Nanobody variants against a bacterial BolA family transcriptional regulator

A histidine on one of the target's helices sat at the heart of the site, within reach of both CDR1 and CDR3 of the starting nanobody. The target, a bacterial BolA family transcriptional regulator, also offered a nearby strand whose backbone paired with CDR3. All structures and binding outcomes described here were computed, and none was measured.

Target sequence: MESRKEIIQQKLSVLNPHILEIIDQSANHVGHFDNHNNGESHFLLKIKADQLNILKSIEQHRLINDLLKDEFNKGLHALSIVIIK

Starting nanobody: EVQLVESGGGVVQPGGSLRLSCAASGFTSSRNTWYWYRQAAGIERELIASIESDGTTYYVKSVKGRFTISRDNSENTMYLQMNSLRAEDTGLYYCAKWEFLNDGDDSDYDEQAIYWGQGTLVTVSS

Structure prediction before any mutation:
């Protein structure tokens, strides 16, 4: 069974990123309980990709949301994003 | 930590109106974009409306003219006024917020974050 980290990596690989780091931050919320399954719910993404860097912010949002829509539907709650230029 | 909470969902007859709210807690930056998405049973979650910090709005064709998105920055809250509701508007409505945390002031990178709410159910029953 693939982890959400692995799934995100596969989904974002279509951008041919120069840098792609994916960090599970769900453990940083120790003691927090959510009835909707908090495991693998918070990630930090560090990415450098030419296709992202030519886009305006709203277009970047839509592209990332579209690529990761299944994960947002399945419990990805928060994504911190460092876009490296 | 930022959390988003939707409210205002309920059961309404066709032709009726509802007003949804999404309140955010925690930090908020000066530059951000709010979104409303909806998800009907068996369908992927779809964007229906957005509003940027400068007030620029977007609507998909199926809701334009019937739905109005707005924001109240002093309350850190976004709204969706839904008029002329139809059975096909039934679904789970989610808010999302995209924050720009470091507007690339003097750095080689931008920091952003996206947060999602848990959803509020809207049922339009004939």
């Amino acid at each position: 069974m693939e982890s959400r980290k692995e799934i995100i990596q596969q989904k974002l690989s279509v951008l041919n990123p120069h840098i792609l780091e994916i960090i599970d931050q769900s453990a940083n919320h120790v003691g927090h309980f959510d009835n909707h399954n908090n495991g693998e719910s918070h990630f930090l993404l560090k990415i450098k990709a030419d296709q992202l860097n030519i886009l305006k912010s709203i277009e970047q949002h839509r592209l990332i949301n579209d690529l990761l829509k299944d994960e947002f539907n399945k419990g990805l709650h928060a994504l911190s994003i460092v876009i490296i230029k | 930590e930022v959390q988003l909470v939707e409210s205002g969902g309920g059961v309404v007859q066709p032709g009726g109106s509802l007003r949804l709210s999404c309140a955010a807690s925690g930090f908020t930056s000066s530059r951000n974009t709010w979104y409303w998405y909806r998800q009907a049973a068996g369908i992927e979650r779809e964007l229906i409306a957005s509003i940027e910090s400068d007030g620029t709005t977007y609507y998909v064709k199926s809701v334009k003219g019937r739905f109005t998105i707005s924001r109240d920055n002093s309350e850190n809250t976004m709204y969706l006024q839904m008029n002329s509701l139809r059975a096909e508007d039934t679904g789970l409505y989610y808010c999302a917020k995209w924050e720009f945390l470091n507007d690339g002031d003097d750095s080689d990178y931008d920091e952003q974050a996206i947060y999602w709410g848990q959803g509020t159910l809207v049922t339009v029953s004939s």

Numbering ran sequentially along each chain, with no antibody scheme. At the start, nanobody residues 108, 110, 112, 114 and 116 made backbone hydrogen bonds to target K85, I83, I81, L79 and H77, respectively. Each round mutated the baseline, meaning the best nanobody so far, and was compared with it.

Round 1 combined Y58E in CDR2 with W98H in CDR3, and predicted binding was essentially unchanged. W98 had hydrogen-bonded to target H61 and lain against H61, I64 and I81, whereas the smaller histidine rested on target S57 and H61. Nanobody position 58 only grazed the target with either side chain. The starting design remained the baseline.

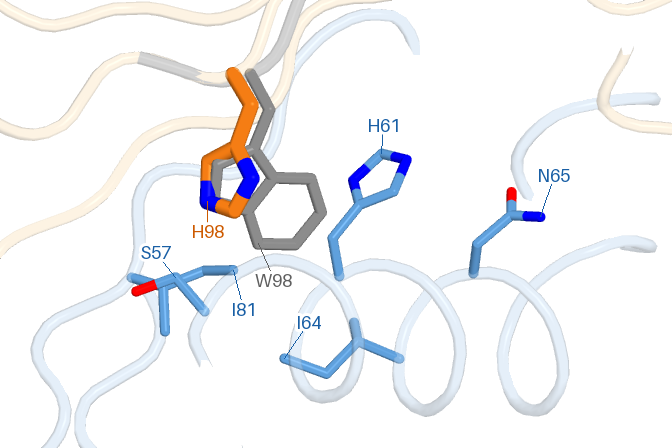
W98H, with the old side chain in gray, the new one in orange, and target residues including S57, H61, I64 and I81 in blue. Dashes in these pictures mark polar contacts in a single prediction; the text counts only contacts that most of the models share.

Round 2 made F100L and D110T in CDR3, and the modelled interface improved greatly. Leucine only brushed target S57, where phenylalanine had packed. Threonine kept the backbone bond to target I83 but gave up the aspartate's salt bridge to K85. Nanobody W98 shifted from target I64 and I81 toward S57 and I58, and nanobody Y35 gained a hydrogen bond to target R62. Better seating on the helix, or removal of a charge beside hydrophobic I83, may have helped, but neither mutation was tested alone. Both entered the baseline.

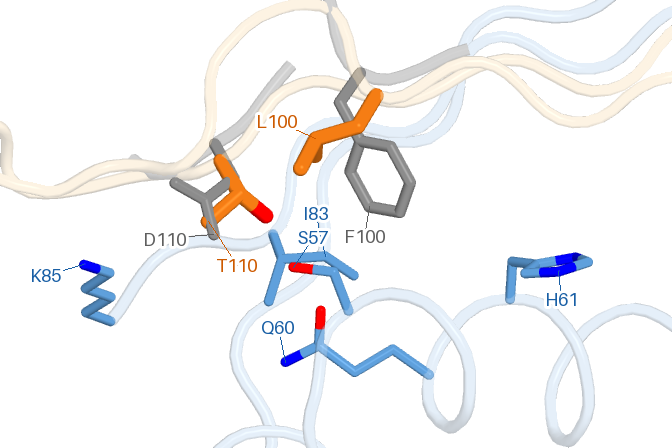
D110T and F100L with target S57, Q60, H61, I83 and K85.

In round 3, the CDR3 pair Q112A and Y115H came out far behind in the prediction. Alanine preserved the backbone bond to target I81 but lost the glutamine's hydrogen bond to Q60 and its contact with S57. Histidine lay against target A78 as tyrosine had. The missing glutamine side chain looked the likelier cause, though this pair could not establish that.

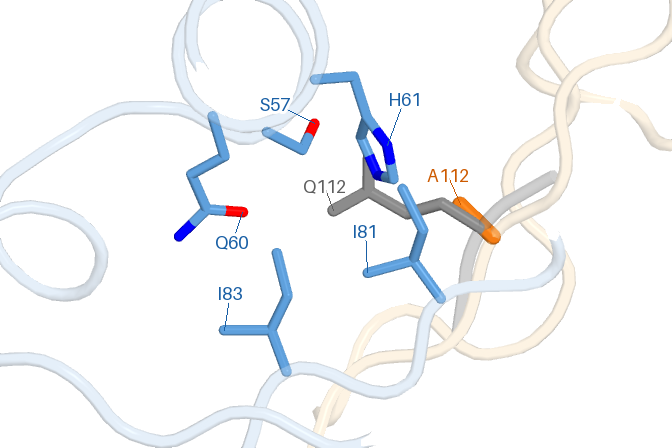
Q112A among target S57, Q60, H61 and I81.

With W98F and I114V in round 4, the modelled interaction got weaker. Phenylalanine still met target I58 and H61 but no longer reached S57. Valine, further along CDR3, kept target F72 and traded N65 for side-chain contact with H61 and L79. Both replacements were smaller and may have filled the interface less well. Neither was kept.

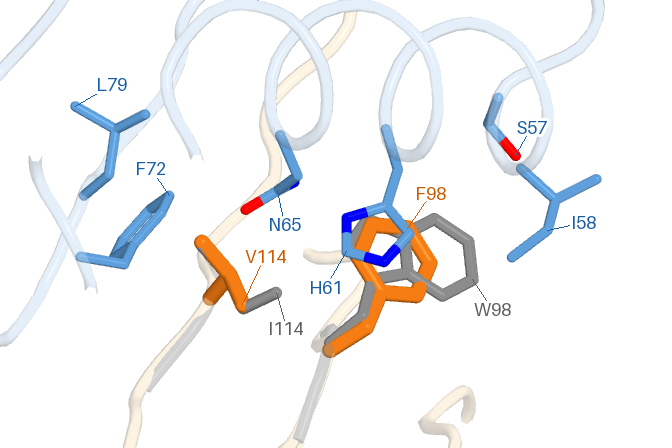
I114V and W98F with target S57, I58, H61, F72 and L79.

Round 5 introduced Y35L in CDR1 and E111L in CDR3, and the variant was predicted to bind much more weakly. Y35 had both packed against and hydrogen-bonded to target H61 and R62. Leucine, shorter and without a hydroxyl, found no lasting partner there. L111 gained contact with target V82, apparently too little to offset the lost hold on the helix.

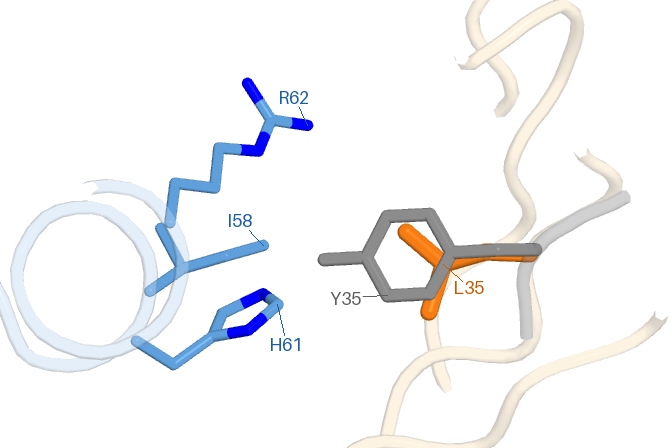
Y35L beside target I58, H61 and R62.

Round 6 tried D105W and D108V in CDR3, and the modelled interface deteriorated sharply. D105 had made no consistent contact, while D108 had bonded backbone to backbone with target K85. The variant could not be placed reliably on the target, so its contacts offered no explanation. Replacing charged residues with hydrophobic ones may have disturbed the loop's shape.

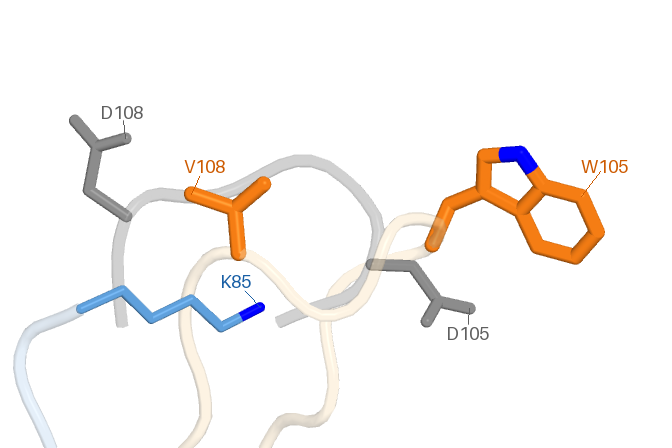
D108V and D105W near target K85, with the variant laid onto the baseline's pose.

Round 7 paired Y35L with I114D and came out behind in the prediction. Leucine again lost the tyrosine's contacts with target H61 and R62. Aspartate kept the backbone bond to target L79, stayed against F72 and hydrogen-bonded to H61 and N65. Those bonds may explain why the setback was smaller than in round 5, but the aspartate's own effect was not isolated.

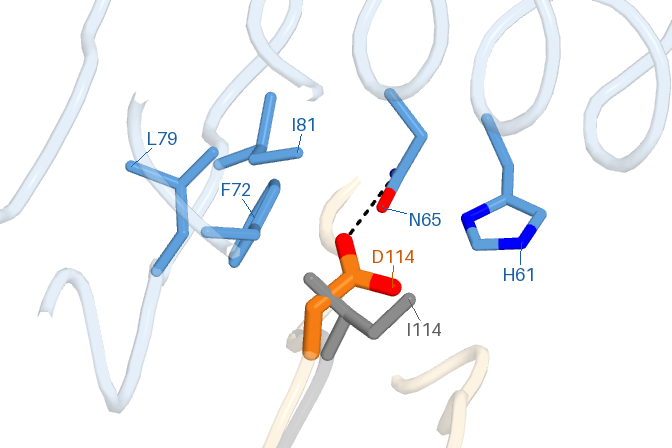
I114D with target H61, N65, F72 and L79.

In round 8, D105N and T110V made the modelled interaction stronger. N105 came just within reach of target K85, and V110 retained the backbone bond to I83. Nanobody Q112 gained a hydrogen bond to the backbone of target S57, while Y35 lost its bond to target R62. Valine favors strand conformations and plausibly suited its hydrophobic neighbor, although the credit could not be divided between the mutations. Both were carried forward.

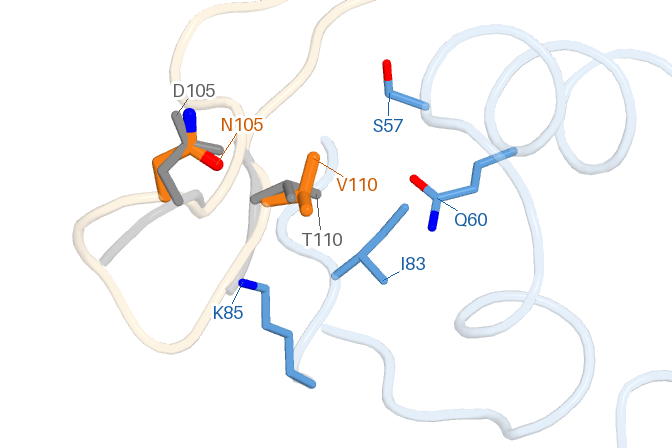
T110V and D105N with target S57, Q60, I83 and K85.

Round 9 brought Y109R and A113T to CDR3, and the nanobody was predicted to bind more weakly. Arginine lay on target V82 as tyrosine had, but put a positive charge near target K46. Threonine made fuller contact with target S80 than alanine had. Charge repulsion was a reasonable suspect, and the baseline stood.

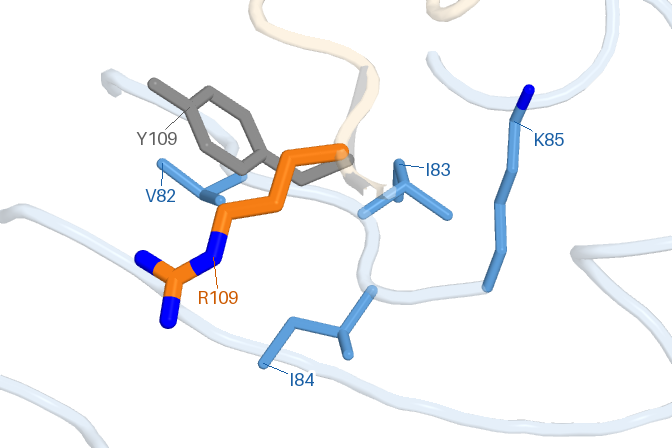
Y109R alongside target V82, I83, I84 and K85.

With Q112W and I114W in round 10, the modelled interface deteriorated. W112 spread over target H61, I64, L79, I81 and I83, at the cost of the glutamine's hydrogen bonds to S57 and Q60. W114 packed with target H61 and F72 instead of F72 and L79, and nanobody Y35 lost its bond to H61. The backbone pairing survived, suggesting that the trouble lay in lost polar bonds or crowding near the helix.

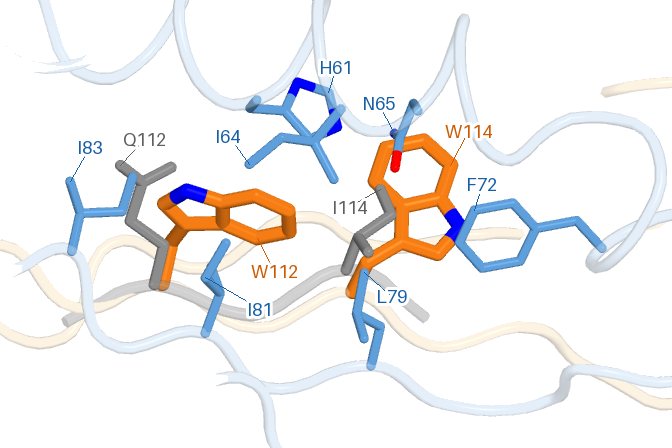
Q112W and I114W among target H61, I64, F72, L79, I81 and I83.

Round 11 tested Q112W alone, and the modelled interaction got weaker. The ring covered target H61, I81 and I83, but the bonds to S57 and Q60 disappeared, as did the contact of nanobody L100 with S57. Added hydrophobic contact seemed a poor exchange for an amide able to both donate and accept hydrogen bonds.

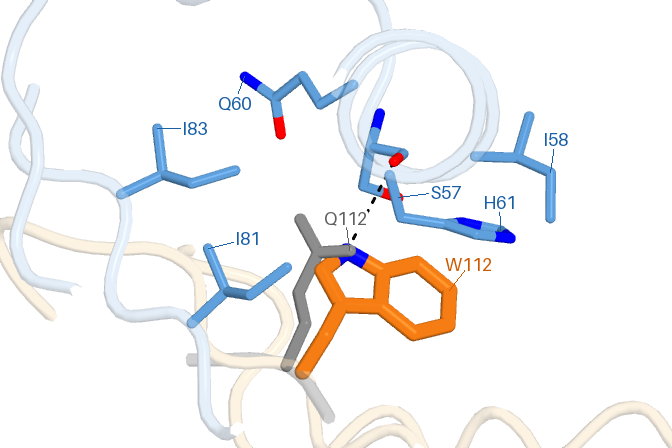
Q112W with target S57, Q60, H61, I81 and I83.

Round 12 combined W98F with Q112F, and the variant was predicted to bind far more weakly. F98 held target H61 but let go of S57 and I58. F112 rested against target Q60, H61, I81 and I83 with no side-chain hydrogen bonds. Nanobody L100 also left target S57, so a general release of that end of the helix may have accounted for the large drop.

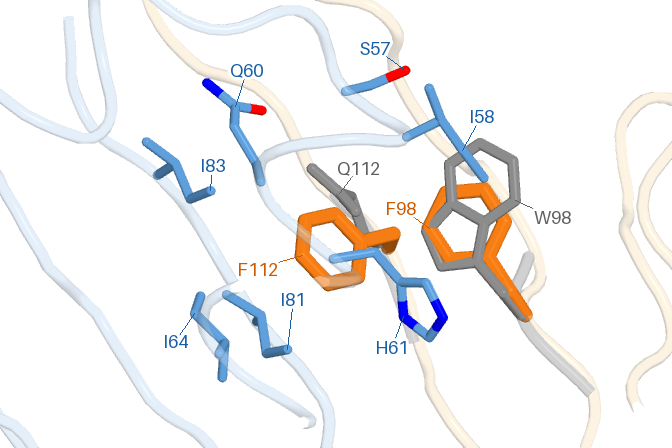
Q112F and W98F with target S57, I58, Q60, H61, I81 and I83.

In round 13, W98Q and Y109W came out far behind in the prediction. Q98 hydrogen-bonded to the backbone of target S57 but lost the tryptophan's broad contact with S57, I58 and H61. Nanobody Y35 and Q112 also lost their bonds to target H61 and S57, respectively. W109 simply took the tyrosine's place on target V82, which made position 98 the more probable cause.

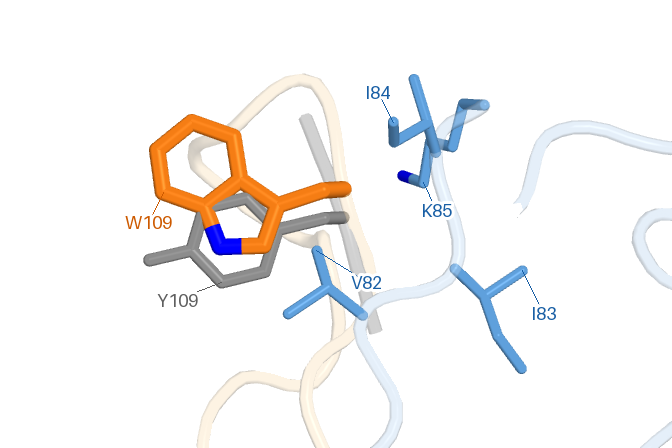
Y109W alongside target V82, I83, I84 and K85.

Round 14 made the single mutation Q112N, and the modelled interface deteriorated. Asparagine kept the backbone bond to target I81 and packed against that residue, but bonded to neither S57 nor Q60. The same amide on a side chain one carbon shorter apparently could not reach the helix.

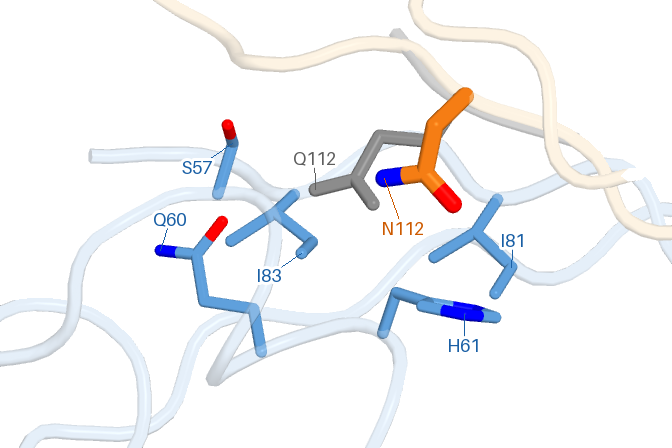
Q112N with target S57, Q60 and I81.

With Q112A alone in round 15, the modelled interaction got much weaker. Only the backbone bond to target I81 remained at that position, and contacts elsewhere were unchanged. Alanine supplied neither the glutamine's hydrogen bonds nor the substitute packing of tryptophan or asparagine, which probably explained its larger penalty. This also supported the reading of round 3.

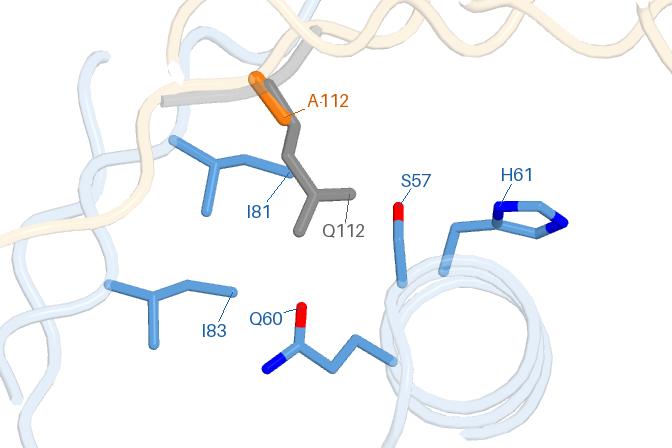
Q112A with target S57, Q60, H61, I81 and I83.

Round 16 introduced T33I in CDR1, and the nanobody was predicted to bind more tightly. Threonine had only skimmed target I58, whereas isoleucine settled against it. A larger nonpolar side chain was a plausible match for that hydrophobic spot on the helix. Nanobody Q112 stopped packing against target S57 but kept its hydrogen bonds. T33I joined the baseline.

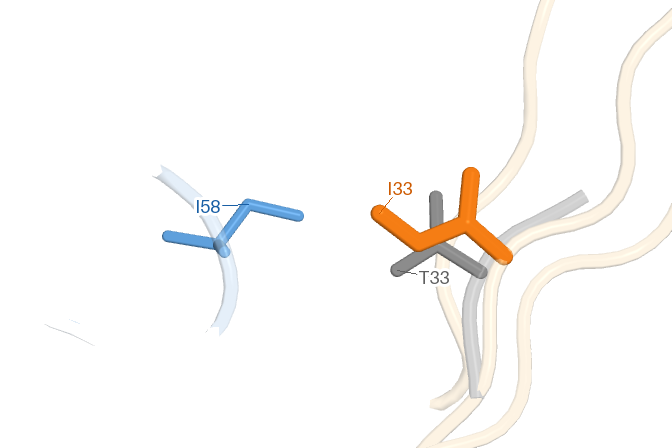
T33I beside target I58.

Round 17 paired W98Q with Y109E, and the modelled interface deteriorated severely. Q98 touched target H61 but not S57 or I58, while E109 lay along target V82 and I84. As in round 13, nanobody Y35 and Q112 lost their bonds to target H61 and S57, suggesting that the tryptophan helped position its neighbors. A new salt bridge from framework E44 to target K69 did not make up the difference.

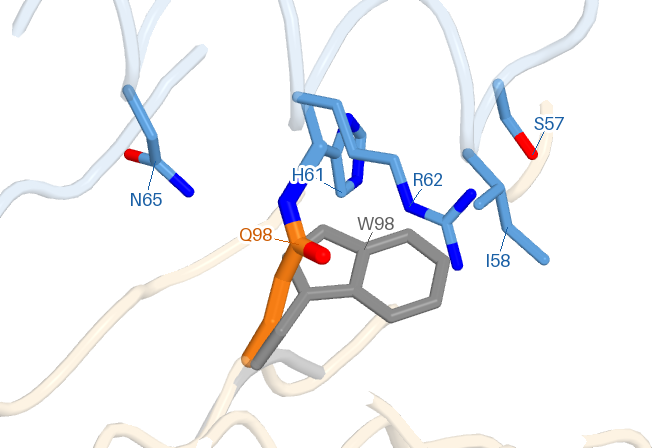
W98Q with target S57, I58, H61, R62 and N65.

In round 18, V110W and Q112I came out behind in the prediction. W110 added contacts with target N53, Q60, I83 and K85. I112 packed against target H61, I81 and I83 but could not form the glutamine's bonds to S57 and Q60. Their loss again offered a likely explanation, leaving the effect of V110W uncertain. Neither mutation was kept.

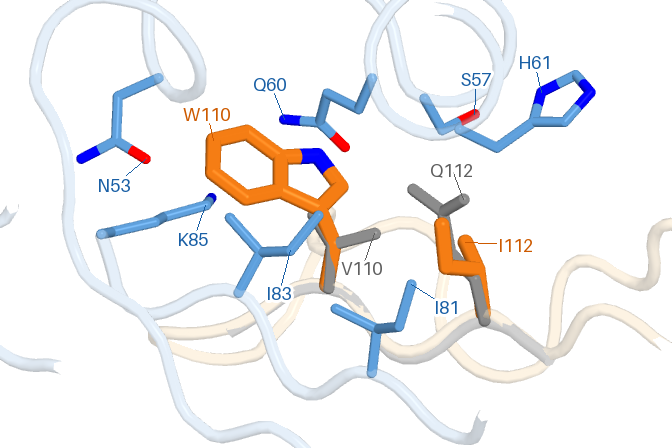
Q112I and V110W with target N53, S57, Q60, H61, I81, I83 and K85.

The best design overall was the one from round 16. It differed from the start by T33I, F100L, D105N and D110V, was predicted to bind far more tightly, and had a confidently modelled interface.

Final nanobody: EVQLVESGGGVVQPGGSLRLSCAASGFTSSRNIWYWYRQAAGIERELIASIESDGTTYYVKSVKGRFTISRDNSENTMYLQMNSLRAEDTGLYYCAKWELLNDGNDSDYVEQAIYWGQGTLVTVSS

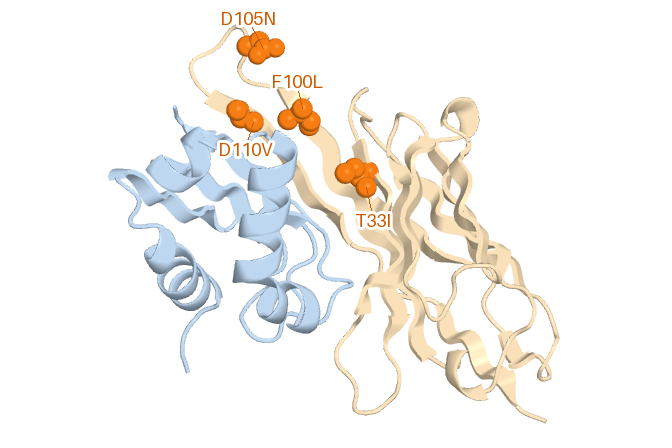
The whole final complex, with the target in pale blue, the nanobody in pale orange and the side chains that differ from the start as orange spheres.

The predictions favored a binder that paired its CDR3 backbone with the target from H77 to K85 while its side chains held the neighboring helix. The clearest preference was for glutamine at 112, long and polar enough to bond to target Q60 and the backbone of S57. Isoleucine at 33 suited target I58. Paired mutations pointed to tyrosine at 35 for bonding to target H61, and to tryptophan at 98 for covering S57, I58 and H61, although histidine at 98 was tolerated in the starting design. Nanobody L100, N105 and V110 were favored as members of pairs, and I114 and W116 provided hydrophobic cover for target F72.

The predictions disfavored shorter or hydrophobic replacements at 112, even those that added packing. Variants also fell behind when they carried leucine at 35, phenylalanine or glutamine at 98, a positive charge at 109 near target K46, or hydrophobic residues at both 105 and 108, though each of these was seen only in a pair of mutations.